A lone tyrosine sits beside a lysine and an arginine at the site considered here, on a bacterial relaxase. Around it lie more positively charged side chains and a greasy patch of leucine, methionine and phenylalanine.

The target sequence, which may be one domain of the protein: MKTHTTNYKNTFIEVAEDSPVLQSEIPPLKRNRTLANIQYEMIAANPYKYSSDDVMFECFAIKNDISEVERSEARKEFFSKGQACFRSSALGKRYGFGIHHDAEGKVALYPVESTEYERFANDESVAHVKAMRTKRG

The starting design, a 70-residue minibinder: GSSSSRSISELAEEIIEFLENGADDEELVRFYRALRELWAKSPEGRHLYFYARFAYEEEIDDLLEERERR

Folding the sequences together gives this model.
């Protein structure tokens, strides 16, 4: 069986190189709940409880109205294909949050202006990657 | 590009390029409109649609809404 994962381990995803953001922003509530809203609400309230796979699937399940009885099958199908990773998330591209993945792949958010962000950004014991760019040149 | 309609496979390659190199506004709008024509026609299309929304939701919504204003 071939199963993909989006999980990083022991890795800090820093805000995008081209992000002008110096202060984090909670993703604003809009007419419809956005994927950034779901991610923020799930992770911010539950640091290190969920992996990135868990958050990605929850986003998918909510947006596609996947019923509780269908979730196990839908999750297998979802991860039978490669998925976007949190480097592409608006949390790091737009809203000024670093995303830490612990040794078990569980995630927590750190505002770019926080001292915790700075500690992770300078921590040589974790892998470092940046959120993906949004605009060409 | 080719003179024919784009396939889901071609669109999948294109968004990976966008994520690695960025995209200008016109590229993103054309990409998303092409994808919107295809997304409900196959599981692959629905998968790519979610992928694109995850990466570019706010950008796509703003650009499409602006261009759809009359």

Every structure and outcome here is computed, and none comes from an experiment.

The binder starts with its third helix lying across the site. There its Phe50 and Phe54 meet the greasy patch, and its Glu58 reaches that tyrosine, the target's Tyr95. Each candidate makes one or more replacements in the best binder so far, the incumbent, and is compared with it.

## Candidate 1: a loop and the third helix

The Gly22Gln/His47Leu/Phe50Met variant is predicted to lose affinity. In the starting binder, His47 hydrogen-bonds to the target's Gln83 and the backbone of Gly82, while Phe50 rests against target Leu35, Cys59, Phe60 and Phe78. Leucine cannot make those bonds, and methionine lacks the flat ring. Either could matter, as could the loop glycine, but the variant has no reliable pose to inspect.

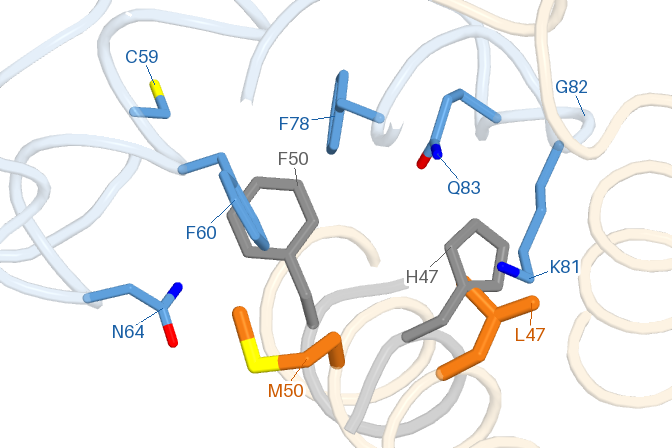
Phe50Met and His47Leu overlaid on the earlier pose near target Phe60, Phe78 and Gln83, with old side chains gray, new ones orange and target residues blue. Each close-up shows one of several predicted models, with close polar atoms joined by dashes; the discussion ignores those that don't recur across predictions.

## Candidate 2: positions 47, 51 and 68

When introduced into this binder, His47Arg/Tyr51Leu/Glu68Arg improves predicted binding. Arg47 gives up the hydrogen bond to target Gln83 but keeps the one to Gly82, and still lies along Lys81 and Gln83. Leu51 holds on to target Ala84 and releases Gln83, while position 68 makes no lasting contact. The contacts do not explain the gain, but all three replacements pass into the new incumbent.

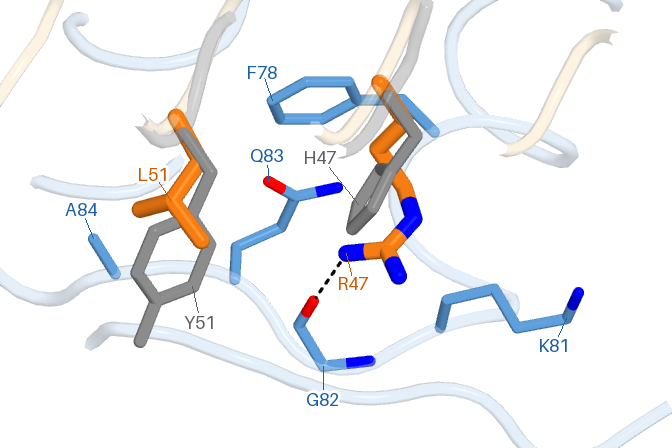
His47Arg and Tyr51Leu beside target Lys81, Gly82, Gln83 and Ala84.

## Candidate 3: a ring and a charge reversal

In the presence of Asn21Ser/Ala23Met/Phe50Leu/Arg53Glu, modelled binding appears diminished. Glu53 gains a salt bridge to target Lys63. However, Leu50 reaches only Phe60 of the target's greasy cluster, and the backbone hydrogen bond from binder residue 23 to target Thr134 disappears. These losses plausibly outweigh the new charge pair.

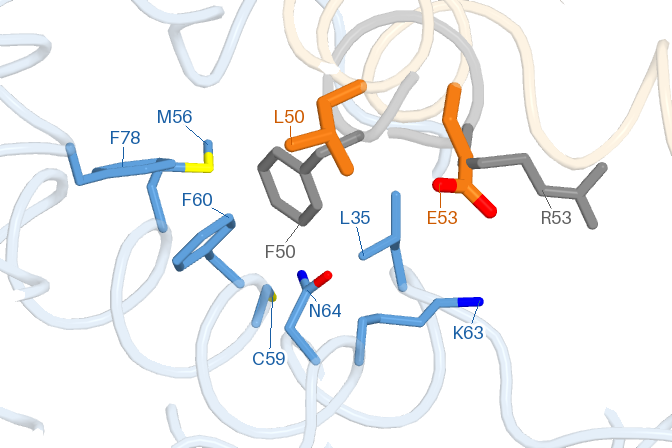
Phe50Leu and Arg53Glu near target Cys59, Phe60, Lys63 and Phe78.

## Candidate 4: positions 25, 51 and 65

Asp25Asn/Leu51Phe/Glu65Met, when placed in the incumbent, shifts predicted binding unfavorably. The binder's salt bridge from position 25 to target Lys135 becomes a hydrogen bond, and its Glu59 loses a bridge to target Arg94. Phe51 touches only target Ala84, as leucine did, and Met65 stays clear of the interface. Weaker charge pairing is a likely cause.

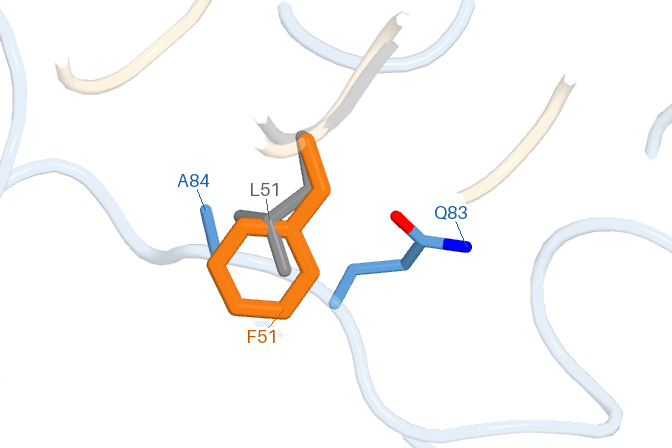
Leu51Phe next to target Gln83 and Ala84.

## Candidate 5: position 54

With Phe54Ile, predicted binding goes down. The phenylalanine spans target Leu35, Gln39, Met56, Phe86 and Ser89. Isoleucine keeps Leu35 and picks up Ala84 but loses the rest, suggesting that in this setting the shorter side chain fills the space less well.

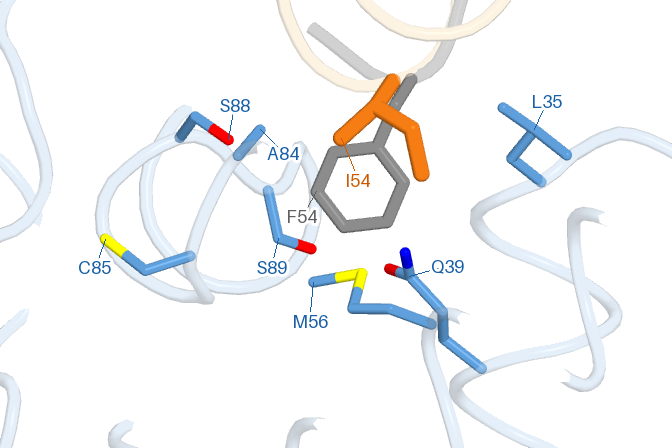
Phe54Ile among target Leu35, Gln39, Met56, Ala84 and Ser89.

## Candidate 6: position 54 in company

The Ile16Ala/Arg53Asp/Phe54Ile variant is predicted to gain affinity. This time Ile54 retains target Met56 along with Leu35 and adds Ala84 and Ser88, while binder Leu51 reaches target Gln83. Position 16 has no steady target contact, and position 53 only grazes target Leu35.

Since Phe54Ile alone is unfavorable, one or both companions must make the difference. Perhaps the helix seats differently, or aspartate suits a positive surface better than arginine. All three are carried forward.

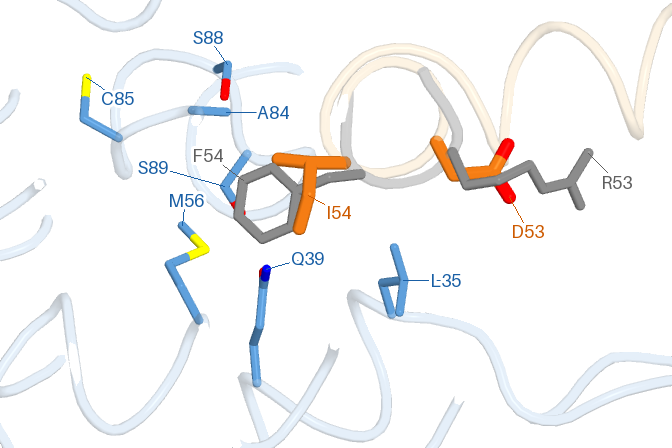
Phe54Ile and Arg53Asp near target Leu35, Met56, Ala84 and Ser88.

## Candidate 7: proline, tyrosine and methionine

Introducing Arg47Pro/Phe50Tyr/Ala55Met severely impairs predicted binding. No dependable pose emerges, so the clues come from the incumbent. Proline can disrupt the helix at 47, tyrosine brings a hydroxyl toward the target's greasy cluster, and methionine adds bulk where the backbone of binder Ala55 hydrogen-bonds to target Lys93. Their effects cannot be separated.

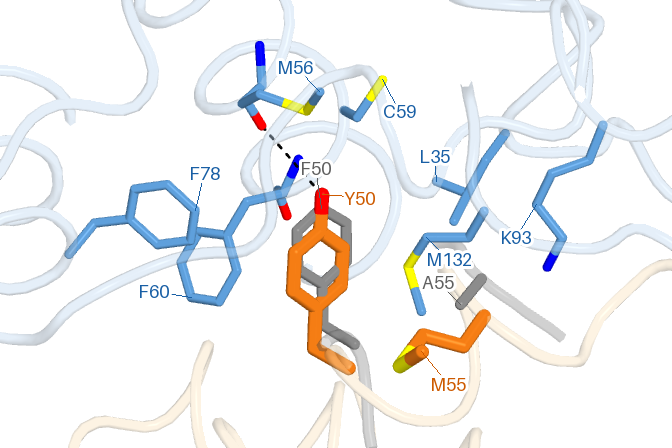
Phe50Tyr and Ala55Met with target Cys59, Phe60, Phe78 and Lys93.

## Candidate 8: three hydrophobic side chains

With Arg47Phe/Phe50Leu/Ala55Ile, modelled binding appears greatly diminished. Arg47 only brushes the target in this incumbent, so the other two are the stronger suspects, although the pose is too uncertain to tell. Leucine again removes the ring that meets target Phe60 and Phe78, and branched isoleucine may crowd the approach to target Lys93.

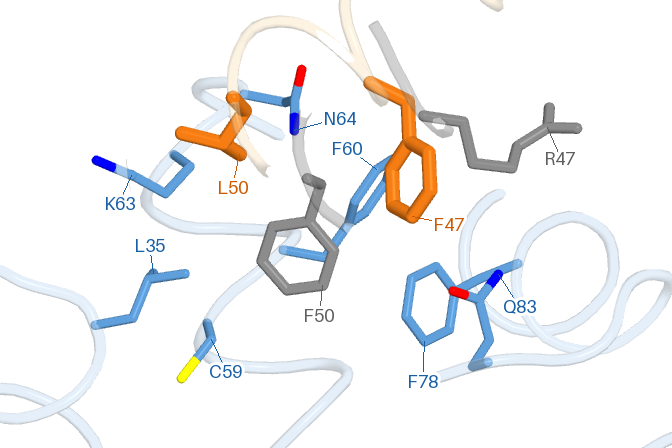
Phe50Leu and Arg47Phe overlaid on the earlier pose, near target Phe60, Phe78 and Gln83.

## Candidate 9: positions 13, 47, 50 and 57

Glu13Arg/Arg47Ser/Phe50Tyr/Glu57Asp shifts predicted binding sharply for the worse. The incumbent's Glu57 rests on target Thr34, hydrogen-bonds to the backbone of Leu35 and pairs with Lys63. Aspartate keeps the charge but may be too short to do all of this. Phe50 is also replaced again, and without a credible pose neither change can be singled out.

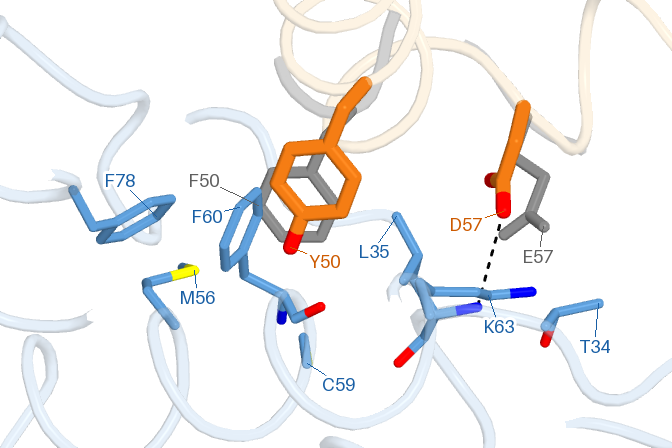
Phe50Tyr and Glu57Asp near target Thr34, Leu35, Phe60 and Lys63.

## Candidate 10: the first helix

With Phe18Ile, predicted binding goes up. Both side chains merely skim target Arg136, so direct contacts do not explain the gain. Isoleucine may alter how the binder's own helices fit together. The variant becomes the incumbent.

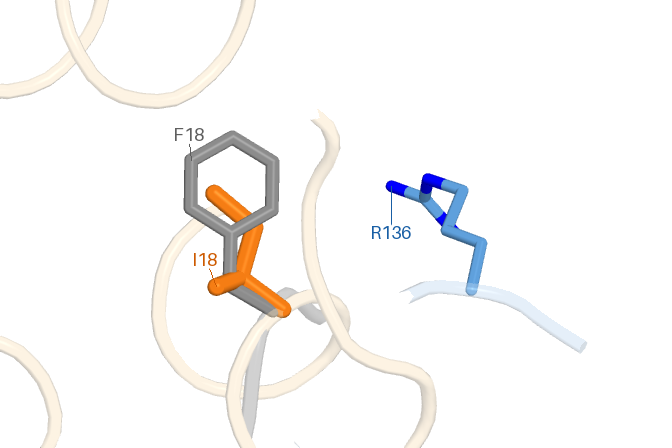
Phe18Ile near target Arg136.

## Candidate 11: positions 19, 56, 57 and 59

The Leu19Met/Tyr56Ile/Glu57Gln/Glu59Leu variant is predicted to lose much of its affinity. In the incumbent, Tyr56 lies against target Thr134 and hydrogen-bonds to its backbone, while Glu57 and Glu59 pair with target Lys63 and Arg94. The replacements remove the hydroxyl and both charges, which may be why no convincing pose forms.

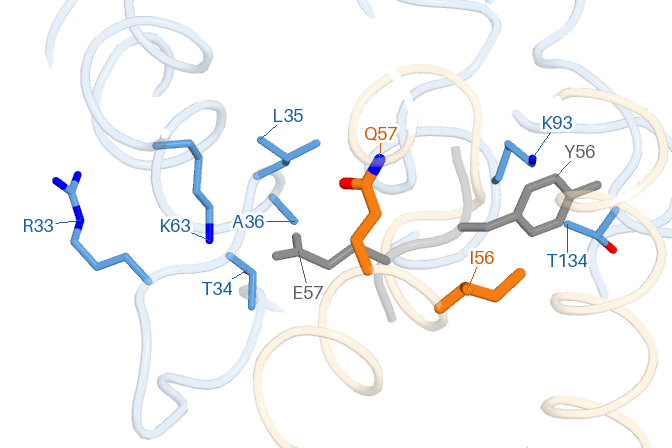
Glu57Gln and Tyr56Ile near target Thr34, Leu35, Lys63 and Thr134.

## Candidate 12: position 58

When introduced alone, Glu58Leu badly impairs predicted binding. The glutamate forms a salt bridge with target Lys30, hydrogen-bonds to Thr34 and Tyr95, and lies against Arg94. Leucine can offer packing but none of the polar bonds, and the pose becomes unreliable. This single replacement is direct evidence that the predicted interface depends on Glu58.

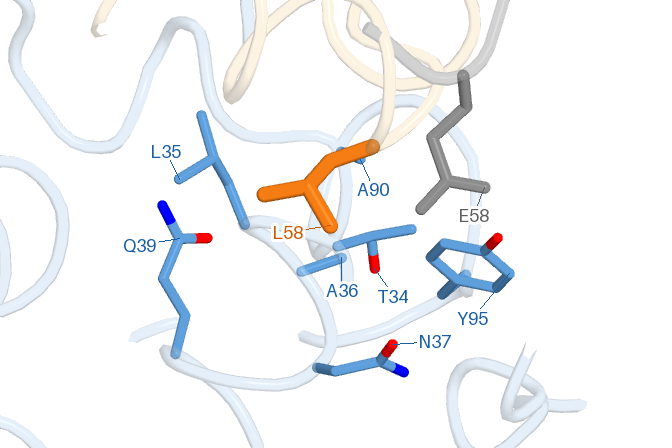
Glu58Leu overlaid on the earlier pose, near target Thr34 and Tyr95.

## Candidate 13: positions 5, 25 and 55

In the presence of Ser5Asp/Asp25Asn/Ala55Met, modelled binding appears much weaker. Met55 keeps the backbone hydrogen bond to target Lys93, but Asn25 loses hold of target Lys135. Binder Glu17 and Glu27 also release target Arg136, and binder Ala23 releases Thr134. A new hydrogen bond from binder Trp39 to target Asn64 apparently cannot offset this loosened grip on the target's tail.

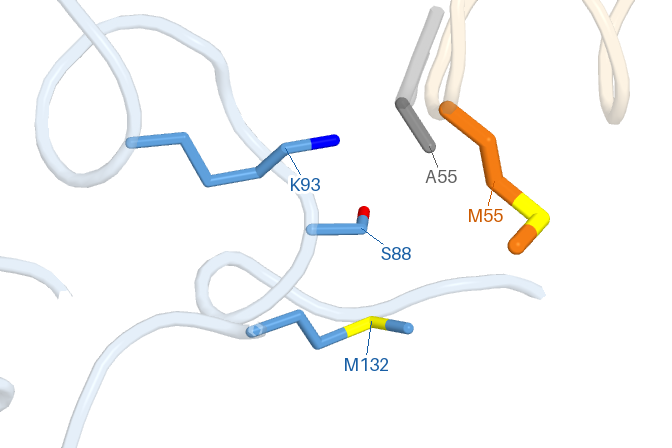
Ala55Met beside target Ser88, Lys93 and Met132.

## Candidate 14: positions 24, 27 and 55

Asp24Arg/Glu27Gln/Ala55Val, placed in the incumbent, shifts predicted binding strongly downward. Glutamine cannot maintain Glu27's salt bridge to target Arg136, and Arg24 puts a positive charge near that same arginine. Valine once more enlarges position 55. Repulsion and crowding are both plausible, but there is no trustworthy pose to distinguish them.

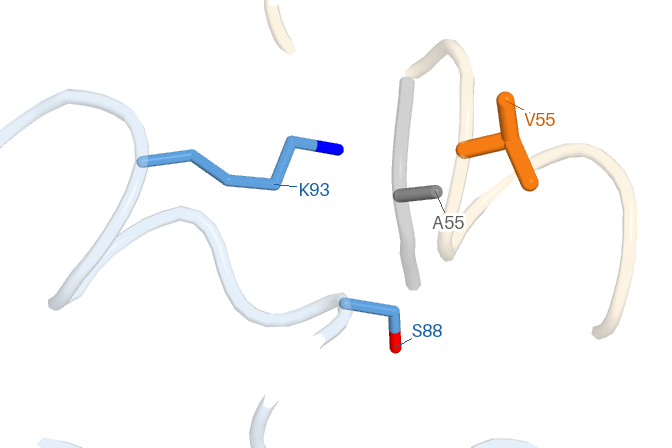
Ala55Val next to target Ser88 and Lys93.

## Candidate 15: position 9

With Ser9Asp, predicted binding stays about where it is. Neither side chain makes steady contact with the target from this spot on the first helix, which fits the lack of effect. The incumbent keeps its serine.

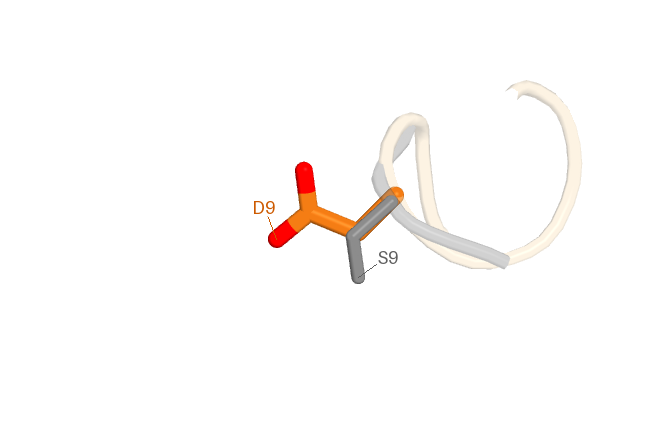
Ser9Asp, with no target residue close enough to be drawn.

## Candidate 16: positions 19, 56 and 58

The Leu19Ile/Tyr56Gln/Glu58Asp variant is expected to lose a great deal of affinity, and its pose is uncertain. Asp58 keeps the negative charge but may fall short of target Lys30, Thr34 and Tyr95. Reach could therefore matter as well as charge, although the loss of Tyr56's ring against target Thr134 clouds that inference.

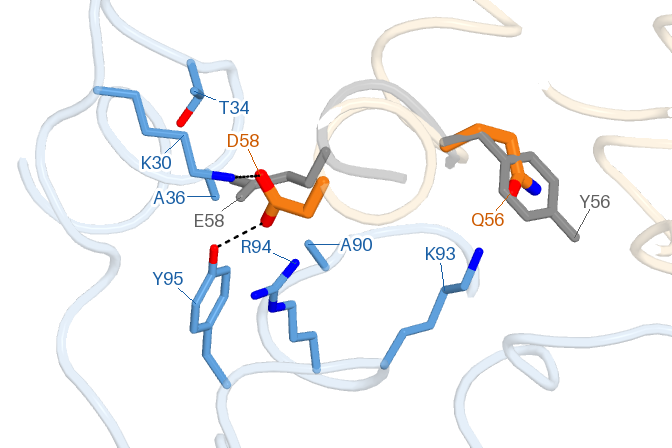
Glu58Asp and Tyr56Gln near target Lys30, Thr34, Arg94 and Tyr95.

## Candidate 17: the first two helices

Introducing Ser9Asp/Phe31Ile/Tyr32Phe/Trp39Lys improves predicted binding. Of the new residues, only Lys39 reaches the target, lightly touching Asn64. Elsewhere, binder Arg46 settles against target Asn64 and binder Asp53 against Leu35, while Tyr56 loses its hydrogen bond and Glu58 its packing on target Thr34.

Ser9Asp is neutral alone, so the second-helix replacements probably contribute, perhaps by adjusting the fold. All four enter the incumbent.

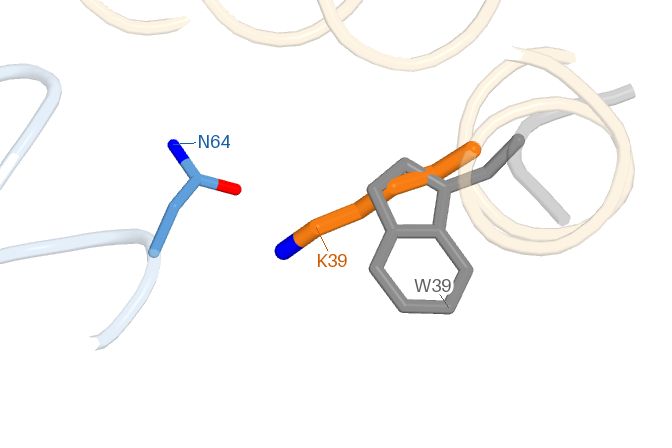
Trp39Lys near target Asn64.

## Candidate 18: positions 51, 56 and 57

With Leu51Arg/Tyr56Glu/Glu57Ile, modelled binding appears sharply diminished. Arginine brings charge to where leucine meets target Gln83 and Ala84, and glutamate removes the ring beside target Thr134. Isoleucine cannot reproduce Glu57's bonds to target Lys63 and the Leu35 backbone. Any of these might account for the lack of a well-defined pose.

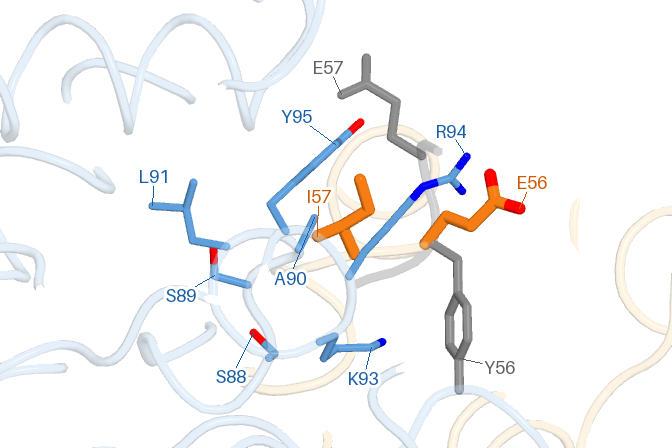
Glu57Ile and Tyr56Glu overlaid on the earlier pose, with target Lys93, Arg94 and Tyr95.

## What this target wants

The best design overall is candidate 17, which accumulates the replacements from candidates 2, 6, 10 and 17. It is predicted to bind far better than the starting design, with a confidently modelled interface.

Its sequence: GSSSSRSIDELAEEIAEILENGADDEELVRIFRALRELKAKSPEGRRLYFLADIAYEEEIDDLLEERRRR

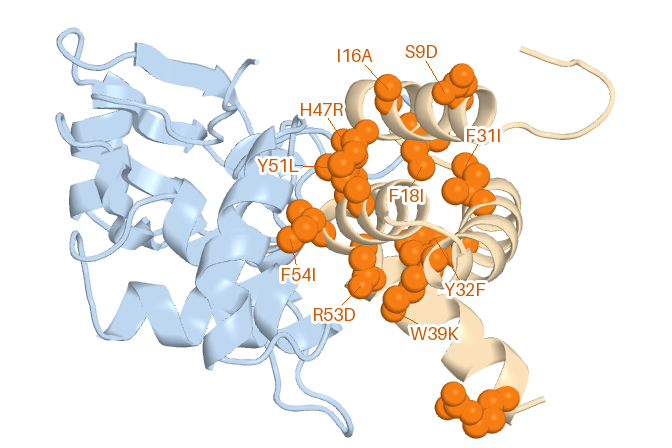
The final complex, with the target pale blue, the binder pale orange and side chains that differ from the start as orange spheres.

The predictions favor a helix with a hydrophobic center. Binder Phe50 meets target Cys59, Phe60 and Phe78, and every candidate replacing it fares worse, though always with other changes. Leu51 and Ile54 extend this face over target Ala84 and Leu35, with isoleucine favored only alongside Ile16Ala/Arg53Asp. Arg47 borders it, hydrogen-bonding to the backbone of target Gly82.

Around that center, the predictions favor acidic side chains. The clearest case is binder Glu58, which engages target Lys30 and Tyr95. Binder Glu57 pairs with target Lys63, Glu59 and Asp62 with Arg94, and Glu44 with Lys81. Binder Glu17, Asp25 and Glu27 hold the target's tail at Lys135 and Arg136.

The changes to avoid, judging mostly from combined replacements, are neutralizing these acids, shortening Glu57 or Glu58, enlarging Ala55 beside target Lys93, and removing the Tyr56 ring from target Thr134. With those positions preserved, the predictions favor exploring the binder's supporting helices, where replacements that hardly touch the target can still improve modelled binding.